Interviewer: We are discussing a 69-residue minibinder and its target, a lipocalin-like domain-containing protein from Cytophagales. These are the sequences we start from.
Target sequence: MMKFNSKKTKLIILFLLYFINFSFFQKKELDSRIVGKWTNIFAKDVHGEIIKDDFYKKGYVDTFLKNGQLLIDPNFLRDDLKRNGIKEPLDYSLIPTFSWRTFNDQILEISGSGETQQIRYGFLGDTLLLGYSNGNTRYLIKRK
Starting binder sequence: MDEDEIPDNLEELKKFTESLVEELKEELKKPKSGKSKKAIRKALIAILFVRAKLYYRYYLFGGPSSSSS

This is the structural model for those sequences.
């Protein structure tokens, strides 16, 4: 009988360690430096090469609100519809909404459309850098 | 159960939705009844919303890996 290593004892210890660490270091906060309007400049891969994705130099403006909402620029979808011959007015109720929060001035968590992802972030002057687990880095500049 | 093996098929889904968009656009060029055209346009609009969601996932979540080698 391994009295100290029973399945229940291990679970209790792991839960207590998790609870203690979570309670002391888990802060729900919104880094005020992120609040505002941001435009993508580009993304770079792990080798520093520019990735010219569909958002490269497009000028779309996404807004991080101080209430924890992230509003994506509806013009991306409107432009995509127009490119495909759809001239009907955009139904704004169909645009996905996102939420955001930060942890320890290091992690930006974005949630929406049934998904959540944690992204490392930092600043180089007025440029916001988002570091993803795939090694890509996205560069955003603040708009007025 | 291995939850870390959730398939990463975002790029394949993106290609599939792009292909479907082009297919629906080609169908709209063919002679059709007004009722049939209306149905195809509704499908096209729905697929474009799906594609927009995939693009936002790429944008917000880092896009395809260039180091996926």
């Amino acid at each position: 009988m391994m009295k100290f290593n029973s399945k229940k004892t291990k679970l209790i210890i792991l839960f207590l360690l998790y609870f203690i660490n979570f309670s002391f270091f888990q802060k729900k906060e919104l880094d005020s430096r992120i609040v505002g309007k941001w435009t993508n400049i580009f993304a770079k891969d792990v080798h520093g090469e520019i990735i010219k994705d569909d958002f490269y130099k497009k000028g779309y403006v996404d807004t991080f609100l101080k209430n924890g909402q992230l509003l994506i620029d509806p013009n991306f979808l409107r432009d995509d519809l127009k490119r495909n011959g759809i001239k009907e007015p955009l139904d704004y109720s169909l645009i996905p909404t996102f939420s955001w929060r930060t942890f320890n001035d290091q992690i930006l968590e974005i949630s929406g459309s049934g998904e959540t992802q944690q992204i490392r972030y930092g600043f180089l002057g007025d440029t916001l850098l988002l570091g993803y687990s795939n090694g890509n880095t996205r560069y955003l500049i603040k708009r007025k | 159960m291995d939850e870390d093996e959730i398939p990463d098929n975002l790029e394949e889904l993106k290609k599939f939705t792009e292909s479907l968009v082009e297919e629906l656009k080609e169908e709209l060029k063919k002679p059709k009844s007004g009722k049939s055209k209306k149905a195809i346009r509704k499908a096209l609009i729905a697929i474009l919303f799906v594609r927009a969601k995939l693009y936002y996932r790429y944008y917000l979540f880092g896009g395809p890996s260039s180091s996926s080698s």
How does this binder sit on the target?

Designer: Mostly through its second helix. Near that helix's start, the binder's Leu44, Ile45 and Leu48 lie over the target's Ile86, Leu81 and Asn84. In the middle, Phe49 and Tyr56 rest on greasy target residues, while Arg51 pairs with the target's Asp80. Towards the end, Arg57 pairs with Glu115, and Tyr59, Leu60 and Phe61 reach the target's strands. Helix 1 adds little beyond Lys25, which meets Asn84. Bear in mind that every structure and ranking here is computed, not measured, so real binding could turn out differently. "The parent sequence" means the best design so far.

Interviewer: Begin with alanine in place of Tyr59, near the end of helix 2. The tyrosine packs against the target's Asn40, Phe55 and Arg138, hydrogen-bonds to Asp62, and makes a backbone hydrogen bond to Arg138. I'd welcome your opinion on whether this pushes the predicted affinity up or down.

Designer: Down. The mutant ranks worse in the predictions, so the parent sequence stays. There is no reliable model of its contacts, but alanine is probably too small to replace the tyrosine's packing, and it has no polar group to offer Asp62.

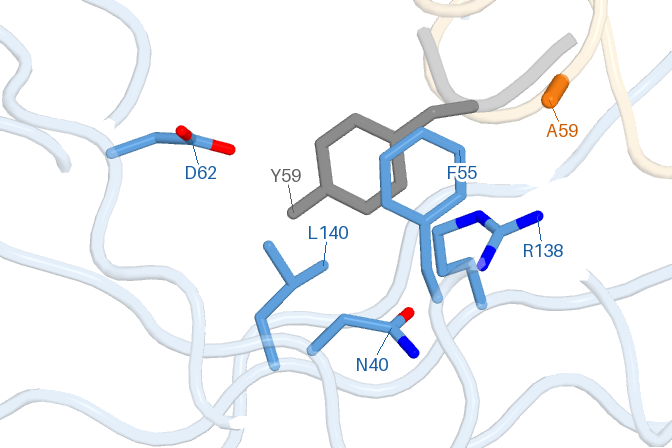
Alanine in place of Tyr59, with the old side chain in gray, the new one in orange and the target's Asn40, Phe55, Asp62, Arg138 and Leu140 in blue. Here and below, any dashes link polar atoms that lie close in one sampled model; only those that persist from model to model count as bonds in the text.

Interviewer: Next, a mutant with two substitutions: proline in place of Val21 in helix 1, and alanine in place of Pro64 in the loop after helix 2. Val21 only grazes the target's Asn84, and Pro64 only grazes Asn134 and Asn136. Where does it land relative to the parent sequence?

Designer: Below it, by prediction, so the parent sequence is unchanged. The new contacts can't be modelled reliably. Since neither old residue contributes much contact, my guess is that proline disturbs helix 1, though the pair can't be separated.

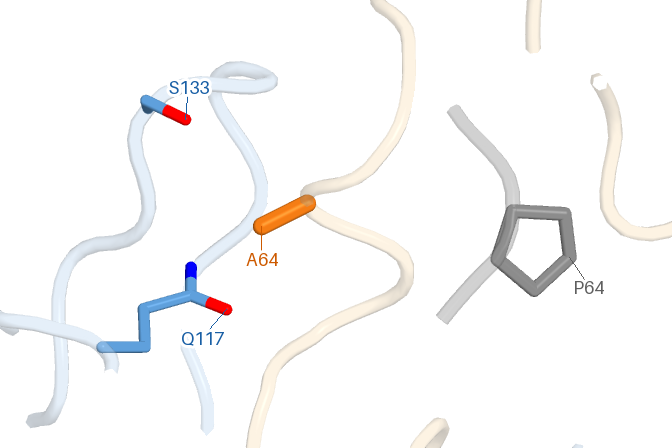
Alanine in place of Pro64, laid onto the earlier design's pose, with the target's Gln117 and Ser133.

Interviewer: Now lysine in place of Ile6, at the start of helix 1, where the isoleucine has no steady contact with the target. Does that leave the predicted affinity intact?

Designer: Yes, it is about the same, and the parent sequence stays. Lys6 finds no steady contact either, which likely explains the small effect.

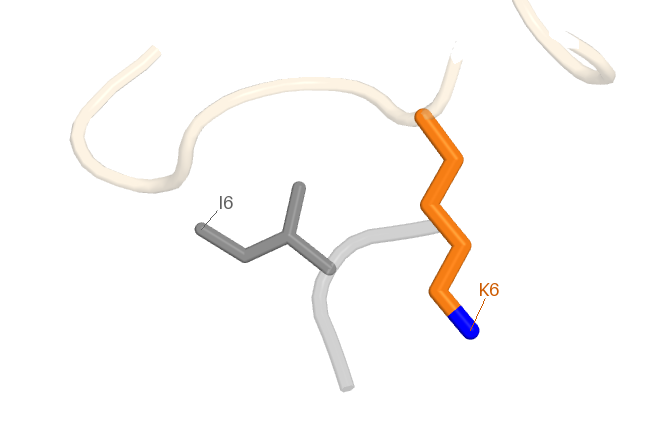
Lysine in place of Ile6, with the old binder laid onto the new pose; no target residue is close enough to be drawn.

Interviewer: Two substitutions in helix 2: isoleucine in place of Tyr55, which packs on the target's Asp54, Phe55 and Phe76, and lysine in place of Tyr59, with the contacts we described earlier. Is this bad news for the predicted binding?

Designer: Neither good nor bad: it ranks level with the parent sequence, which we keep. Ile55 touches the same three residues. Lys59 still packs on Phe55 and Arg138, forms a salt bridge with Asp62, and makes backbone hydrogen bonds to Tyr132 and Arg138. The likely reason is that a positive charge beside Asp62 makes up for the lost ring.

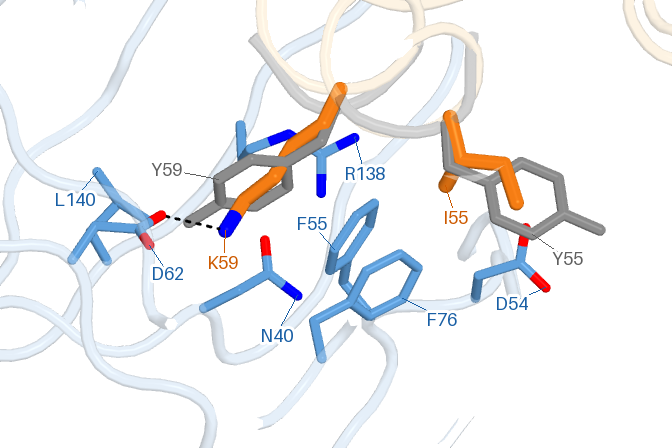
Isoleucine in place of Tyr55 and lysine in place of Tyr59, with the target's Asn40, Asp54, Phe55, Asp62, Phe76, Arg138 and Leu140.

Interviewer: Then tyrosine in place of Lys25 in helix 1, together with tryptophan in place of Tyr56 in helix 2. Lys25 packs on and hydrogen-bonds to the target's Asn84. Tyr56 packs on Phe55, Ile72 and Phe76, and its side chain hydrogen-bonds to the backbone of Asp73. Up or down, in predicted affinity?

Designer: Neither direction, it seems; the parent sequence stays. Tyr25 keeps its packing on Asn84 but not the hydrogen bond. Trp56 packs on Ile72, Phe76, Leu77, Ile95 and Pro96, losing Phe55 and the bond to Asp73. Elsewhere, Arg41 loses its salt bridge with Glu88. One large aromatic probably stands in for another at 56.

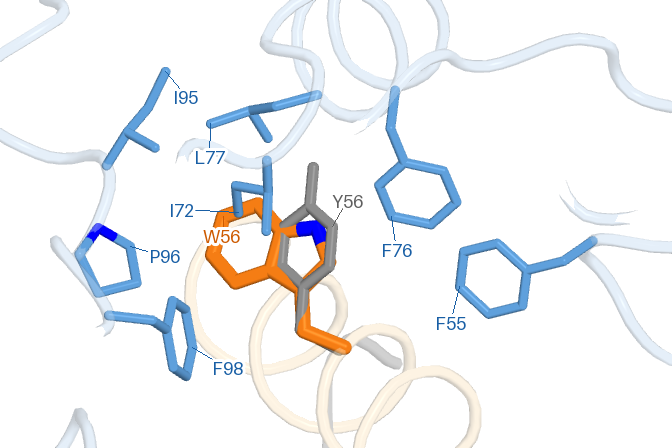
Tryptophan in place of Tyr56, with the target's Phe55, Ile72, Phe76, Leu77, Ile95, Pro96 and Phe98.

Interviewer: Three substitutions in helix 2 now: alanine in place of Leu44, isoleucine in place of Leu60 and methionine in place of Phe61. Leu44 packs on the target's Ile86. Leu60 packs on Phe98 and makes a backbone hydrogen bond to Tyr132. Phe61 packs on Ile110, Glu115 and Gln117. Where does this mutant land?

Designer: Below the parent sequence in the predictions, so it is not carried forward. No trustworthy contacts are available. Alanine gives up greasy bulk at 44 and methionine gives up a ring at 61, and either loss could matter; the mutant doesn't say which does.

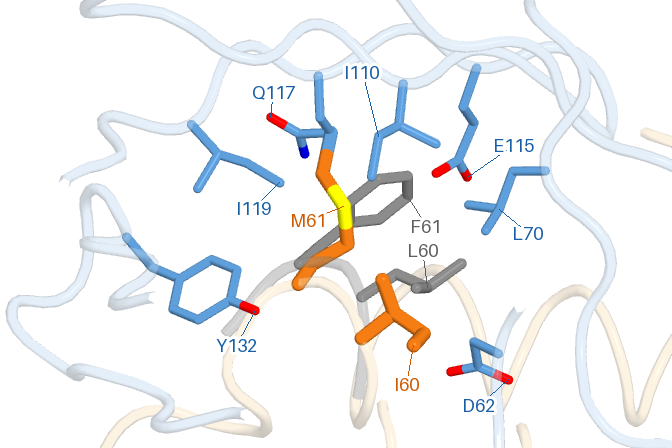
Isoleucine in place of Leu60 and methionine in place of Phe61, with the target's Asp62, Leu70, Ile110, Glu115, Gln117, Ile119 and Tyr132.

Interviewer: Lysine in place of Ser66, in the tail beyond helix 2. The serine has no steady target contact. Is the predicted affinity left intact?

Designer: Yes, roughly, and the parent sequence remains. Lys66 merely brushes the target's His47. Elsewhere, Tyr56 gains a hydrogen bond to Asp62 while Leu60 loses its backbone bond to Tyr132. A lysine with so little to hold probably adds little.

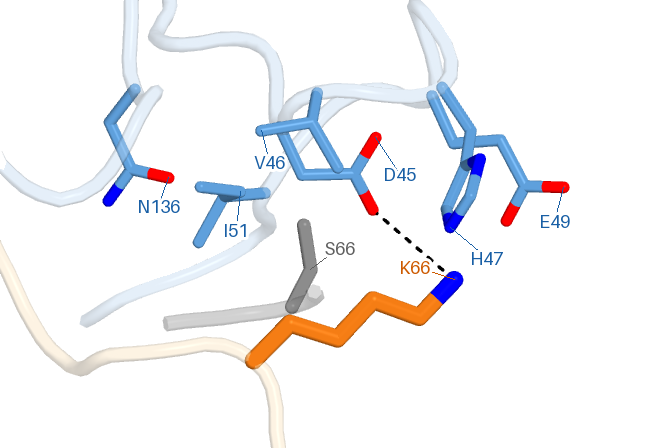
Lysine in place of Ser66, with the target's Asp45, Val46, His47, Glu49, Ile51 and Asn136.

Interviewer: Two more lysines, in place of Leu48 and Leu60, both in helix 2. Leu48 packs on the target's Leu81 and Asn84; Leu60 has the Phe98 and Tyr132 contacts you know. Is that bad news for the predicted binding?

Designer: Yes, very bad: it ranks far below the parent sequence, which stays. The new contacts aren't reliably modelled. The likely trouble is charge placed against greasy residues such as Leu81 and Phe98, though the two lysines aren't tested apart.

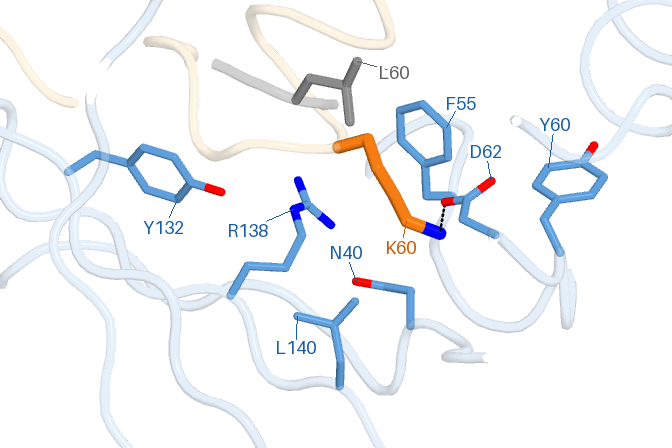
Lysine in place of Leu60, with the target's Asn40, Phe55, Tyr60, Asp62, Tyr132, Arg138 and Leu140.

Interviewer: Another triple in helix 2: tyrosine in place of Phe49, valine in place of Tyr55 and tryptophan in place of Leu60. Phe49 packs on the target's Leu77, Leu90 and Leu94. Tyr55 and Leu60 are as before. Does the predicted affinity go up or down?

Designer: Up, by a large margin, and this mutant becomes the parent sequence. Tyr49 keeps all three leucines and its side chain adds a hydrogen bond to the backbone of Asp91. Val55 keeps its old contacts. Trp60 loses the backbone bond to Tyr132 but packs on Asp62, Phe64, Leu70, Phe98, Ile110 and Leu130. Tyr59 loses its hydrogen bond to Asp62. The wider greasy contact at 60 is a plausible reason, but credit belongs to the set.

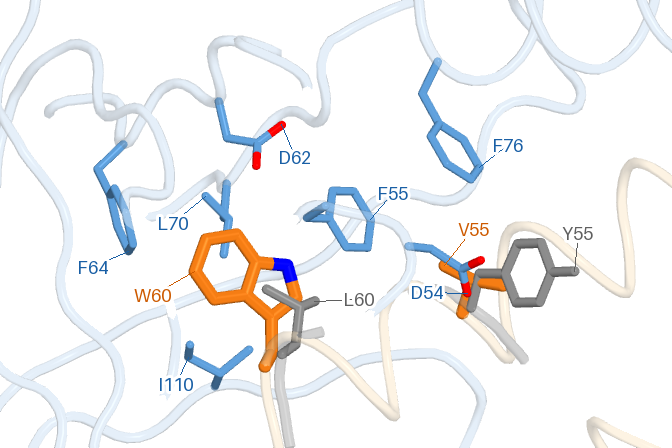
Valine in place of Tyr55 and tryptophan in place of Leu60, with the target's Asp54, Phe55, Asp62, Phe64, Leu70, Phe76 and Ile110.

Interviewer: From this new parent, isoleucine in place of Val55 and tyrosine in place of Trp60, whose contacts you have just listed. Where does it land?

Designer: On par, by prediction, so the parent sequence is unchanged. Ile55 makes the same contacts as valine. Tyr60 packs only on Leu70 and Ile110 but hydrogen-bonds to Asp62. That polar contact may offset the lost packing.

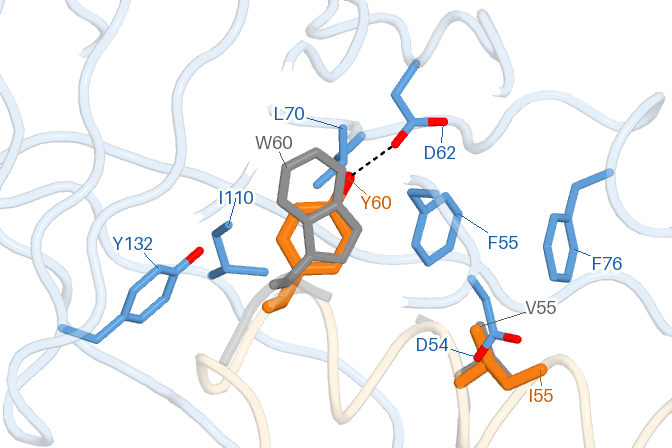
Isoleucine in place of Val55 and tyrosine in place of Trp60, with the target's Asp54, Phe55, Asp62, Leu70, Phe76, Ile110 and Tyr132.

Interviewer: Valine in place of Leu48, which still packs on the target's Leu81 and Asn84. Is the predicted affinity intact?

Designer: Yes, about the same, and the parent sequence stays. Val48 touches Asp80, Leu81, Asn84 and Ile86, while Ala52 loses Phe76 and Pro64 loses Ile51. One greasy side chain probably does the work of the other here.

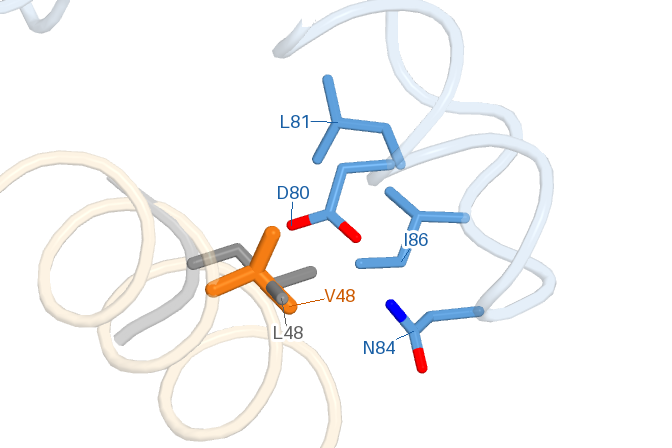
Valine in place of Leu48, with the target's Asp80, Leu81, Asn84 and Ile86.

Interviewer: Next, glutamine in place of Glu18 in helix 1, with methionine in place of Leu44 and glutamate in place of Arg51 in helix 2. Glu18 sits near the target's Asp54, a like charge. Leu44 packs on Ile86, and Arg51 forms salt bridges with Asp54 and Asp80. Is this bad news for predicted binding?

Designer: Yes, it ranks far worse, and the parent sequence stays. Gln18 has no steady contact, and Met44 still packs on Ile86. Glu51 now faces Asp80 with the same charge. That reversal is the likeliest cause, although the three substitutions come together.

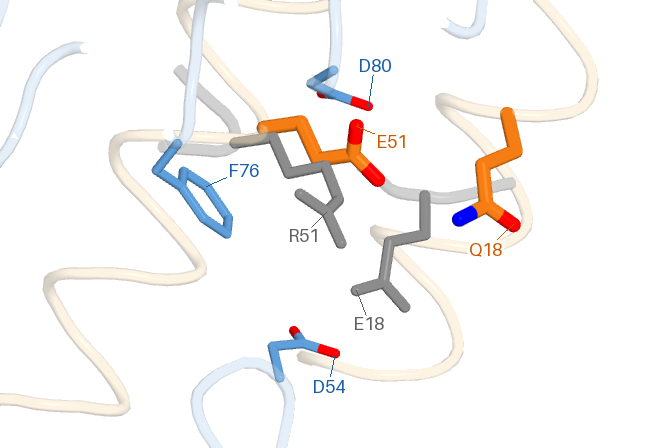
Glutamine in place of Glu18 and glutamate in place of Arg51, with the target's Asp54, Phe76 and Asp80.

Interviewer: Now leucine in place of Arg51 and leucine in place of Phe61. The arginine's salt bridges are those you just covered, and Phe61 still packs on the target's Ile110, Glu115 and Gln117. Up or down?

Designer: Down, and far down, in the predictions; the parent sequence holds. The contacts can't be modelled reliably. Leucine cannot pair with the target's aspartates, which probably hurts, but the lost ring at 61 may contribute too.

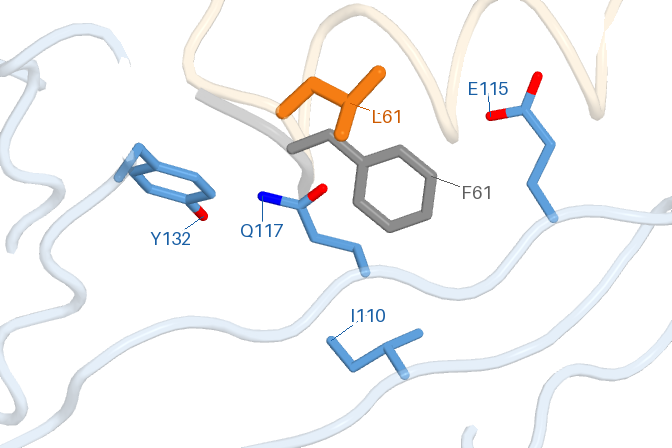
Leucine in place of Phe61, with the target's Ile110, Glu115, Gln117 and Tyr132.

Interviewer: Tyrosine in place of Phe61, then, on its own. Where does this mutant land?

Designer: Above the parent sequence, by prediction, and it takes over that role. Tyr61 packs only on Gln117, fewer residues than before. Elsewhere, Asp4 in the binder gains packing on Tyr132 and hydrogen bonds to Ser133, while Lys14 loses its salt bridge with Asp54. The substitution stands alone, so the gain is its own, but the contacts don't clearly explain it.

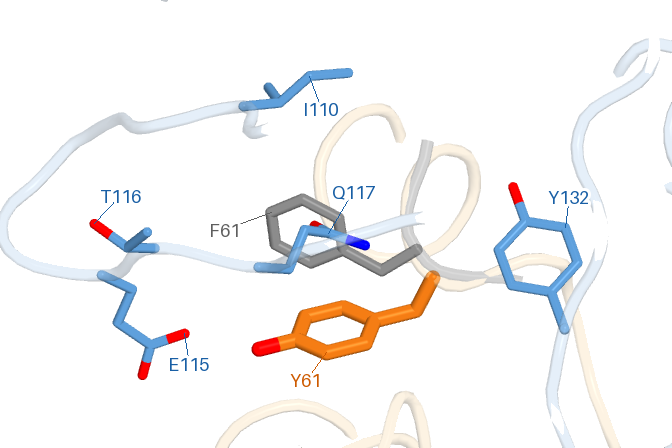
Tyrosine in place of Phe61, with the target's Ile110, Glu115, Thr116, Gln117 and Tyr132.

Interviewer: On that parent, lysine in place of Ile6 and lysine in place of Tyr59. Ile6 still touches nothing steadily; Tyr59 packs on the target's Asn40, Phe55 and Arg138. Does the predicted affinity stay intact?

Designer: No, it increases, and this mutant becomes the parent sequence. Lys6 again has no steady contact. Lys59 packs on Phe55 and Arg138, forms a salt bridge with Asp62 and makes a backbone hydrogen bond to Tyr132. Lys14 regains its salt bridge with Asp54, while the Asp4 contacts disappear. Charge pairing with Asp62 is the likely reason, though Lys6 isn't ruled out.

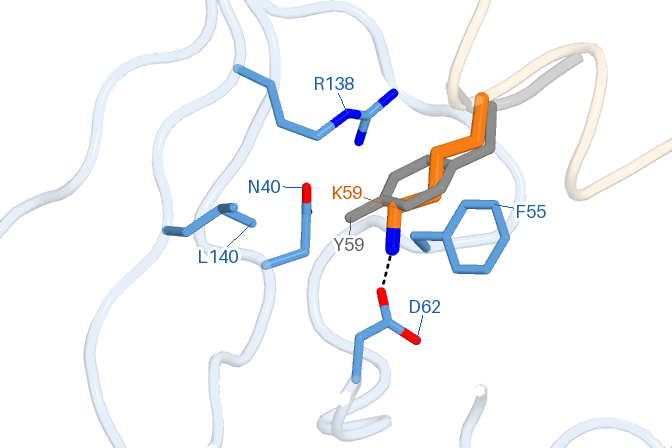
Lysine in place of Tyr59, with the target's Asn40, Phe55, Asp62, Arg138 and Leu140.

Interviewer: Methionine in place of Arg41 and aspartate in place of Tyr56, both in helix 2. Arg41 forms a salt bridge with the target's Glu88; Tyr56 packs on Phe55, Ile72, Phe76 and Phe98. Is that bad news for predicted binding?

Designer: Yes, it ranks far worse, so the parent sequence stays. The binder is modelled in a different pose: Met41 packs on Leu81, Ile86 and Glu88, while Asp56 packs on Tyr132 and pairs with Arg138. A charged aspartate probably suits the greasy site at 56 poorly, but the two substitutions aren't separated.

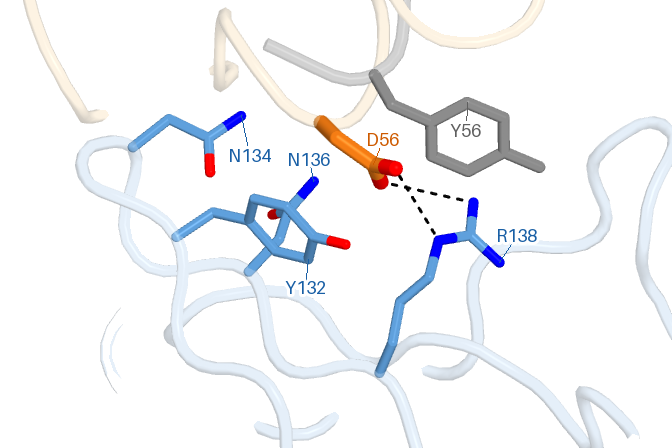
Aspartate in place of Tyr56, with the old binder laid onto the new pose and the target's Tyr132, Asn134, Asn136 and Arg138.

Interviewer: And tryptophan in place of Tyr49, lysine in place of Arg51 and glutamate in place of Lys53, all in helix 2? Tyr49 has its three leucines and the bond to Asp91's backbone, Arg51 pairs with the target's Asp80, and Lys53 packs on Pro96. Up or down?

Designer: Down, far down, by prediction; the parent sequence is kept. Trp49 packs on Leu94 and Ile95 but loses Leu77, Leu90 and the hydrogen bond. Lys51 keeps the salt bridge with Asp80. Glu53 still packs on Pro96 and hydrogen-bonds to Ser113. The poorer fit at 49 is a likely factor, not a proven one.

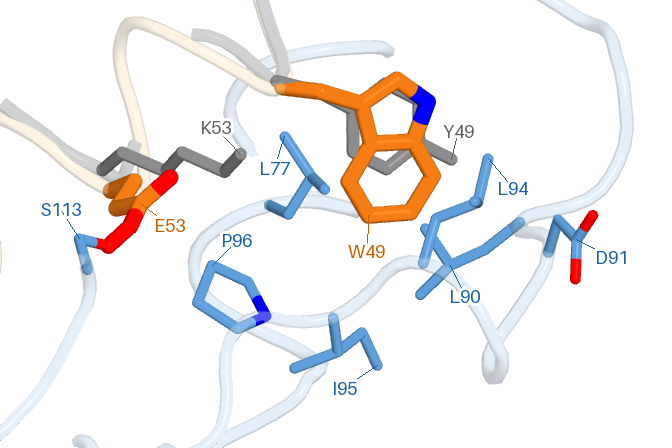
Tryptophan in place of Tyr49 and glutamate in place of Lys53, with the target's Leu77, Leu90, Asp91, Leu94, Ile95, Pro96 and Ser113.

Interviewer: So which design stands as the overall best?

Designer: The one with Lys6, Tyr49, Val55, Lys59, Trp60 and Tyr61, predicted to be far better than the starting design.
Final binder sequence: MDEDEKPDNLEELKKFTESLVEELKEELKKPKSGKSKKAIRKALIAILYVRAKLVYRYKWYGGPSSSSS

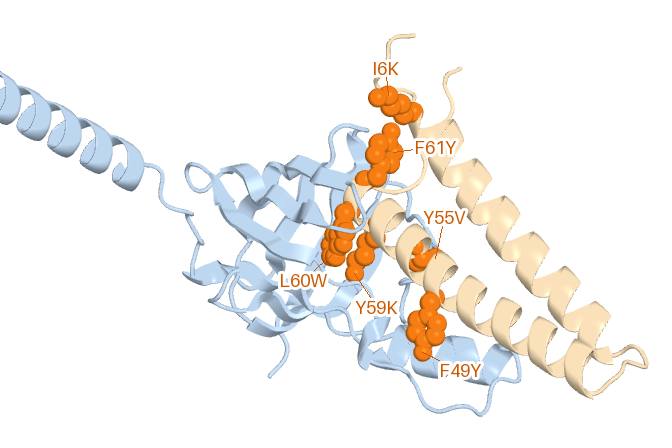
The whole final complex, with the target in pale blue, the binder in pale orange and the side chains that differ from the start as orange spheres.

Interviewer: What, then, does this target want from a binder?

Designer: The predictions favor a second helix that alternates greasy and charged contacts. At 49, they favor a ring that fits among Leu77, Leu90 and Leu94; tyrosine also reaches Asp91's backbone, while tryptophan appears only in a failing triple. At 56, a large aromatic suits the pocket around Ile72 and Phe76, and aspartate looks risky. At 60, tryptophan and tyrosine rank alike, and both sit in designs far ahead of the leucine start.

Position 48 accepts leucine or valine, and 55 accepts several greasy side chains. At 61, tyrosine is the one clean gain, for reasons the contacts leave open. For charge, keep a positive residue at 51 facing Asp80: glutamate and leucine there both appear in mutants that fall far behind. At 59, lysine can pair with Asp62, tyrosine is workable, and alanine is too small.

What to avoid is lysine against the greasy patches, negative charge near Asp80, and probably proline within helix 1. Where substitutions were only tried together, treat the lesson as a lead to test separately.